Researcher: Which surface does the binder cover on this DUF3828 domain-containing protein from Leclercia?

Modeller: It covers a partly hydrophobic helix and the loops around it, which carry several charged side chains. All structures and binding effects here are predictions, and none of these binders has been made or tested.

Researcher: The target sequence is MKKRLAISLALLPFFTWAQPAQSPQDFITLLYNDDGVNLEQLYSPAMRNILHENIRVTPHDKVPYLNFNPLCGCQDGEVKLQKVSGVSPDKRGRHETVLQVFYTLSDERERTLILKLVPDGMSWKIDDFVYPEMGSLKMKLQEVSASLVKQASRKSS

The starting minibinder is MSEEERERRRRLYRWQGLPTPDYLYARAVREPGVPEEEAREIKEIMEDALEEGIRDGYEEAAEILEELAEERGSEAARVFLEAVREFLEER

The predicted pose of the binder on its target:
Amino acid sequence: MKKRLAISLALLPFFTWAQPAQSPQDFITLLYNDDGVNLEQLYSPAMRNILHENIRVTPHDKVPYLNFNPLCGCQDGEVKLQKVSGVSPDKRGRHETVLQVFYTLSDERERTLILKLVPDGMSWKIDDFVYPEMGSLKMKLQEVSASLVKQASRKSS
Amino acid sequence: MSEEERERRRRLYRWQGLPTPDYLYARAVREPGVPEEEAREIKEIMEDALEEGIRDGYEEAAEILEELAEERGSEAARVFLEAVREFLEER
Repeated sequence: MKKRLAISLALLPFFTWAQPAQSPQDFITLLYNDDGVNLEQLYSPAMRNILHENIRVTPHDKVPYLNFNPLCGCQDGEVKLQKVSGVSPDKRGRHETVLQVFYTLSDERERTLILKLVPDGMSWKIDDFVYPEMGSLKMKLQEVSASLVKQASRKSS
Repeated sequence: MSEEERERRRRLYRWQGLPTPDYLYARAVREPGVPEEEAREIKEIMEDALEEGIRDGYEEAAEILEELAEERGSEAARVFLEAVREFLEER
């Protein structure tokens, strides 16, 4: 008696998008070319929660830590995208998409940062900004927020 | 408040990923049954409330939007309020 699995096509999983149809380079290009972009829809849930927690724990008469344009780590001025390069994937099979972004400000000096993206349906969300000297914005926000919570607890007691 | 300070506040709010008046206006005018003039009025009311700072401004905006949505039946106010409450309730 031969049992053949003749249902191979019926057993194929319905593949949803394993990666978004939009390339991460195209996402970043649109991000840098959109004047007045509102990032509410573009942050990953994790990044959005970290940003909003920092707001919630910041004293009401103080400005939150992210008081600069995260696309450049700068206060003001036109940011011009020059190049987007993929960063080689970690051999450990990480699920993050990491891209190096090169841009200029009005002084036309080349600057760089790293964007960490996560897939979201057919597109991407921003999970972190990593700056050459400050490092991860996500981690810095968590550190600042934890410090503010600790400071508030001491004043309450 | 000067126009420069208003613009800097708008940039700051966009950088935080907050539900800004401009973003909510654009969303509201796409809703069926929301008059553009009403959405514009609500946007300006919210911008004025946000002069109180981020948390105090969003809390004040929520109070005003609740009144407009419930007592006056404003559909634009209801659309704005949904997003404002989502932000405030993220604790």

How do they meet?

Modeller: The binder's first helix lies along the target's loops, with W15 against target N67 to P70. Binder Q16, L18 and F87 meet the target helix around H52 and I55, while binder Y23 sits by target N38, E40 and Q41. Each mutant is compared with the parent sequence, the best design up to that point.

Researcher: What happens with Q to N at position 16, Y to R at 23 and E to S at 90?

Modeller: The modelled interface improves, and this becomes the parent sequence. The shorter N16 keeps a hydrogen bond to the target's L66 backbone but loses the one to H52. In the second helix, R23 trades a hydrogen bond with target Q41 for a salt bridge with E40. Near the binder's end, S90 gives up links to target R48 and H52 and adds a hydrogen bond to R56. The new charge pair plausibly helps, but no mutation is isolated.

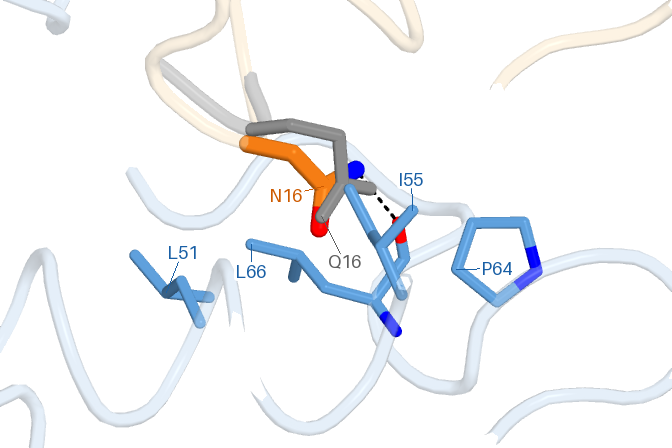
Q to N at position 16, with the old side chain gray, the new one orange, and target L51, I55, P64 and L66 blue. Here and below, any dashes link polar atoms that lie close in one sampled model; a bond that most other predictions lack is treated as absent in the text.

Researcher: And E to D at position 51 with R to L at 55?

Modeller: Predicted affinity is higher, so both carry forward. Binder position 51, in the third helix, has no lasting target contact either way. In the fourth helix, L55 still rests against target R56 and H60, without arginine's hydrogen bonds. Removing a positive charge beside target R56 may be favorable.

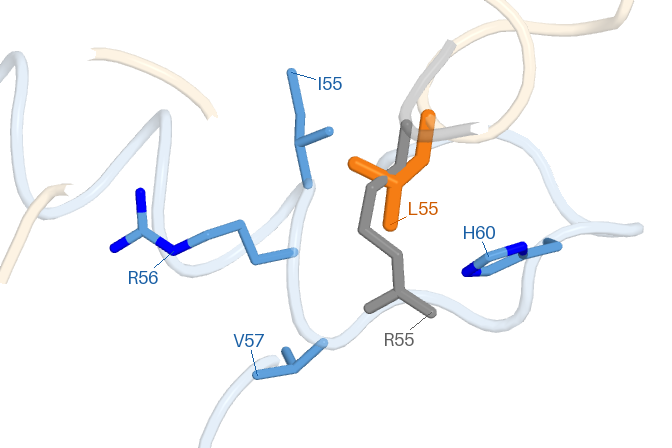
R to L at position 55, beside target I55, R56, V57 and H60.

Researcher: What about P to L at position 32, M to F at 46 and I to E at 64?

Modeller: This is a predicted gain, and all three join the parent sequence. They sit in the second, third and fourth helices without sustained target contact, so any effect is presumably indirect. Elsewhere, binder R27 gains a salt bridge with target E40, and binder N16 gains a backbone hydrogen bond to target H52, though binder T20 loses its bond to target N38.

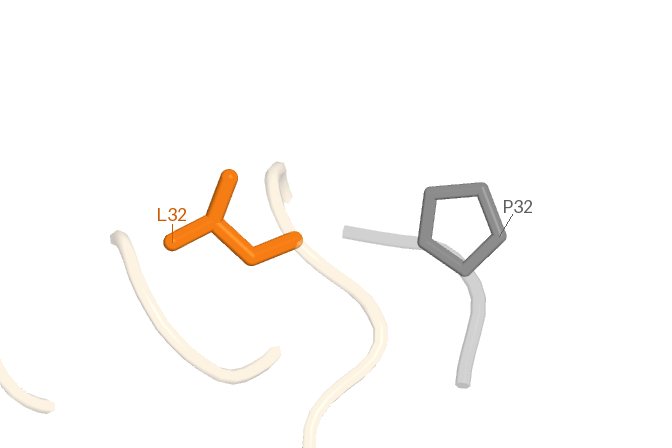
P to L at position 32, with the old binder laid onto the new pose and no target residue close enough to draw.

Researcher: Suppose we change L to N at position 18, R to N at 27 and F to T at 87.

Modeller: Predicted binding is much weaker, with no reliable placement of the binder. In the parent sequence, the loop residue L18 and the fifth helix's F87 cover target H52 and I55, while R27 pairs with E40. Small polar replacements probably sacrifice both hydrophobic cover and charge pairing.

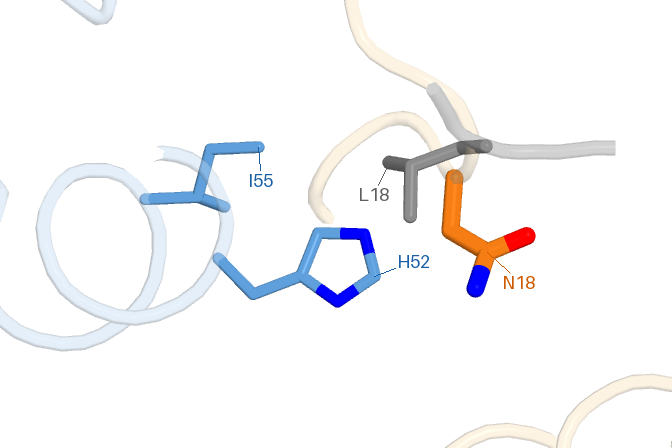
L to N at position 18, near target H52 and I55.

Researcher: How about N to L at position 16, R to Y at 23 and F to Y at 87?

Modeller: The modelled interface deteriorates sharply, and the pose is too uncertain to read. Leucine cannot make N16's side-chain hydrogen bond, tyrosine lacks R23's charge, and Y87 adds a hydroxyl to a ring that lay against target I55. Any of these could contribute.

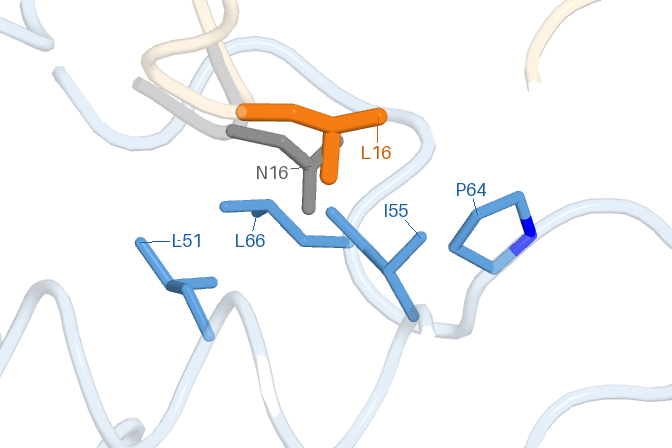
N to L at position 16, among target L51, I55, P64 and L66.

Researcher: What of R to Y at position 11, L to I at 55 and R to K at 91?

Modeller: Together they bring a large predicted loss. In the first helix, R11 forms a salt bridge with target D76, which Y11 only grazes. Binder I55 keeps contact with target I55 and H60 but loses R56, and the terminal position 91 stays unengaged. Binder R14 also lets go of the target loop from G36 to L39, suggesting that the first helix is less well anchored.

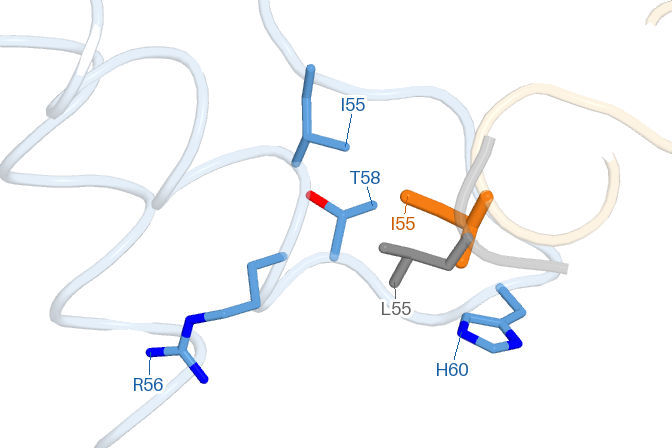
L to I at position 55, beside target I55, R56, T58 and H60.

Researcher: And just N to L at position 16 with R to Y at 23?

Modeller: The pair is predicted to be severely damaging even with binder F87 intact. L16 touches target I55, P64 and L66 but loses the hydrogen bonds to H52 and L66. Y23 bonds to target Q41, while both binder positions 23 and 27 lose their salt bridges with E40. Hydrophobic contact apparently cannot replace these polar links.

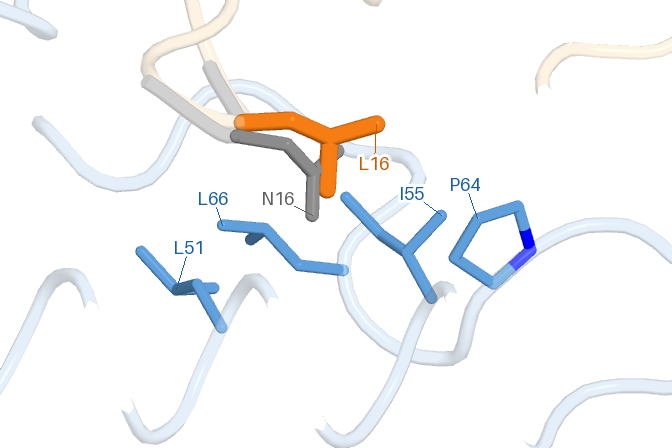
N to L at position 16, with target L51, I55, P64 and L66.

Researcher: What follows from R to K at position 11, R to P at 14 and L to I at 18?

Modeller: Predicted affinity is far lower, and no dependable pose emerges. Binder R14 normally hydrogen-bonds to the backbone of target G36 and L39. Proline lacks a backbone NH and may distort the first helix. The other mutations are conservative, but could alter the reach to target D76 and the fit against H52 and I55.

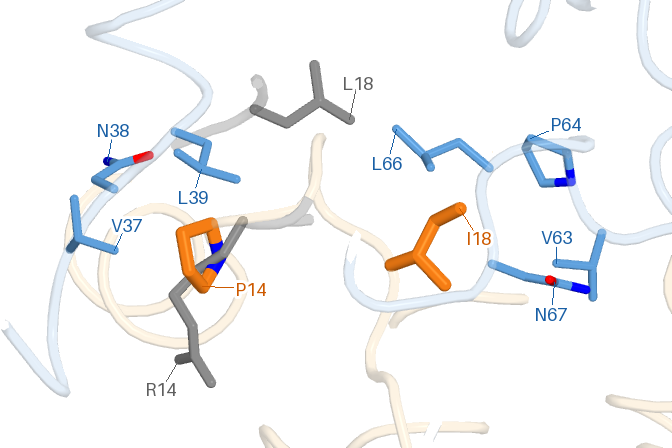
R to P at position 14 and L to I at 18, near target V37, N38, L39, P64 and L66.

Researcher: Consider R to F at position 14, N to T at 16 and F to M at 87.

Modeller: The predicted loss is large, and the binder's position is unresolved. F14 has no side-chain donor for the target's G36 backbone, T16 may be too short to reach the L66 backbone, and M87 removes the ring from H52 and I55. Their effects cannot be separated.

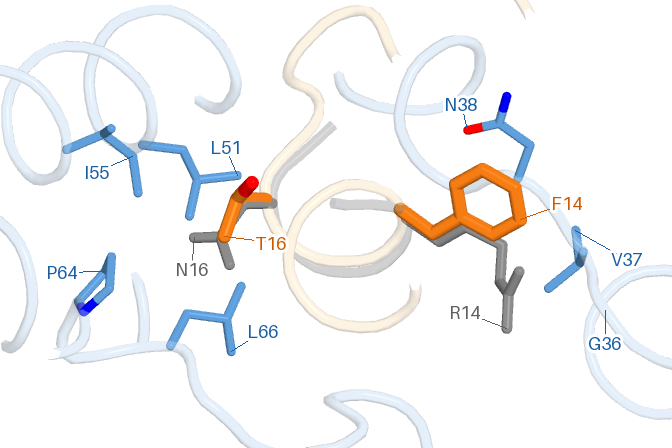
N to T at position 16 and R to F at 14, with target G36, N38, I55 and L66.

Researcher: What about N to Y at position 16, R to Q at 23 and R to H at 27?

Modeller: Predicted binding weakens greatly. Y16 reaches target L51 and N54 and still bonds to the L66 backbone, but loses the bond to H52. Binder L18 and L55 both leave target I55, perhaps displaced by the bulky ring. Q23 hydrogen-bonds to target N38 and E40 while H27 disengages, leaving E40 without its salt bridges.

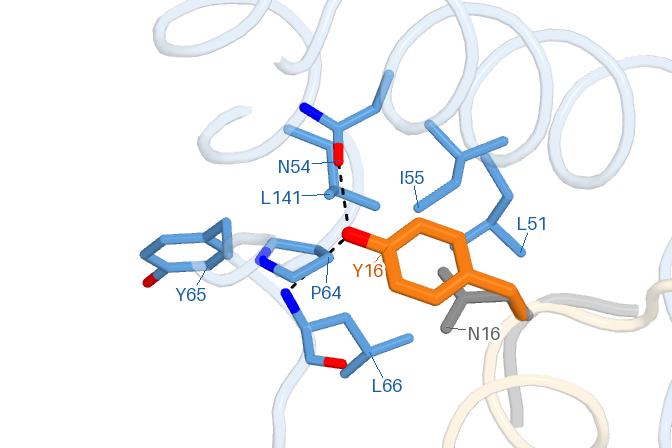
N to Y at position 16, among target L51, N54, I55, P64 and L66.

Researcher: And R to K at position 23, R to Y at 27 and R to A at 91?

Modeller: These are predicted to be very damaging. K23 keeps the charge but only brushes target E40, and Y27 makes no lasting contact. A91 now touches target R56, but binder N16 loses its bond to H52 and binder F87 leaves I55. Arginine's reach and broad charged tip may matter at E40.

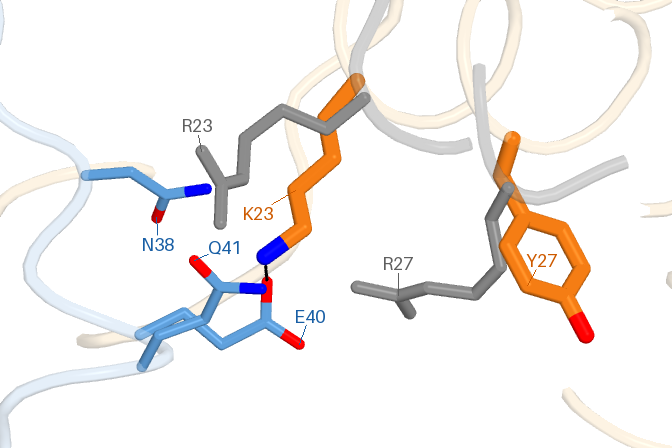
R to K at position 23 and R to Y at 27, by target N38, E40 and Q41.

Researcher: What if we restore two starting residues, R to Y at position 23 and L to R at 55?

Modeller: Predicted affinity is lower, a plain rather than drastic drop. Binder R55 adds hydrogen bonds to target R56, T58 and H60. However, Y23 cannot keep the salt bridge with target E40, and binder R14 loses its bonds to G36 and L39. Extra hydrogen bonds on one side do not seem to offset losses on the other.

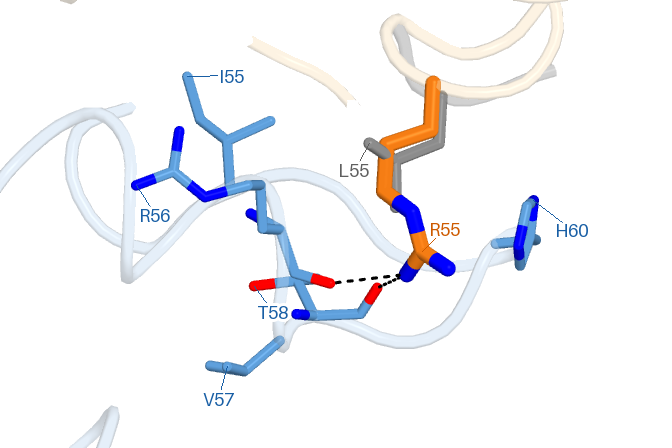
L to R at position 55, beside target I55, R56, T58 and H60.

Researcher: How do L to H at position 18, R to V at 27 and R to H at 91 fare?

Modeller: The modelled interface deteriorates badly, leaving no trustworthy pose. H18 puts a polar ring where leucine covered target H52 and I55, and V27 cannot pair with E40. Those seem likelier causes than position 91, which had no stable contact.

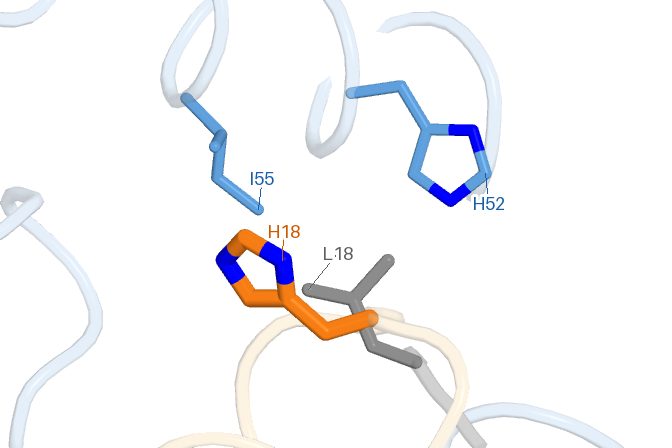
L to H at position 18, near target H52 and I55.

Researcher: And N to E at position 16 with I to T at 54?

Modeller: Predicted binding is far weaker, and the binding mode is uncertain. Glutamate cannot donate N16's hydrogen bond to the target's L66 backbone, and brings charge into largely nonpolar surroundings. T54, in the fourth helix, probably covers target I55 and P64 less well than isoleucine.

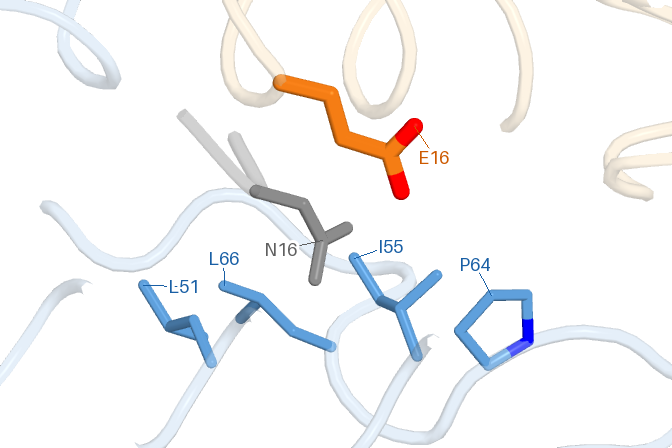
N to E at position 16, among target L51, I55, P64 and L66.

Researcher: What about P to V at position 19, G to N at 53 and F to H at 87?

Modeller: They give a large predicted loss. In the binder's loops, V19 still touches target E40, and N53 moves closer to H60. H87 only skims target H52 and loses I55 and R56. Binder N16 also loses its bond to H52, and binder R27 its salt bridge with E40. The lost hydrophobic cover may matter, as may altered loop shapes.

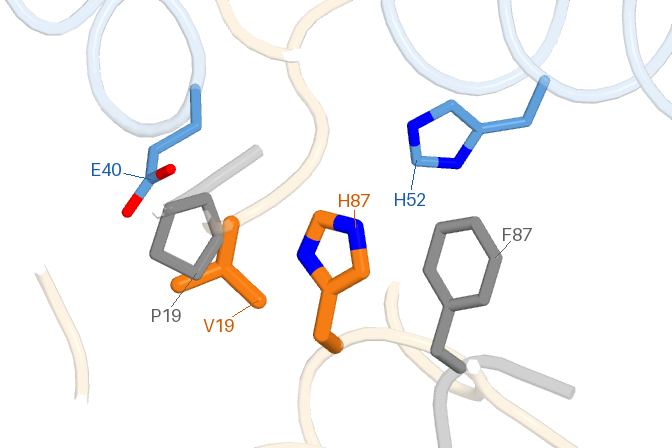
F to H at position 87 and P to V at 19, with the old binder laid onto the new pose, near target E40 and H52.

Researcher: Which design is best overall?

Modeller: The third mutant, carrying all the mutations of the first three, has a confidently modelled interface and much stronger predicted binding than the start.

Its sequence is MSEEERERRRRLYRWNGLPTPDRLYARAVRELGVPEEEAREIKEIFEDALDEGILDGYEEAAEELEELAEERGSEAARVFLEAVREFLESR

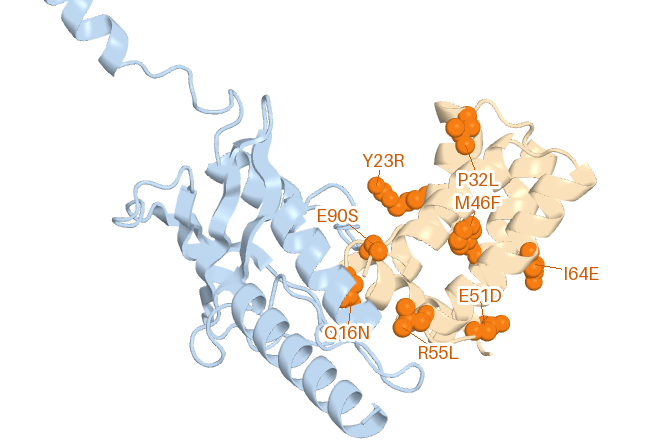
The whole final complex, with the target pale blue, the binder pale orange and side chains that differ from the start as orange spheres.

Researcher: What does this target want from a binder?

Modeller: The predictions favor hydrophobic binder residues L18, I54, L55 and F87 around target I55, and a compact amide at binder position 16 bonding to the target's L66 backbone. They favor arginines at binder positions 23 and 27 for target E40, at 11 for D76, and at 14 for the G36 loop. Binder W15 spans target L66 to P70, though it is never varied.

Since every mutant combines mutations, individual preferences remain inferences. The predictions argue against polar replacements in the hydrophobic cluster, bulky, nonpolar or acidic residues at position 16, proline at 14, and giving up the salt bridges.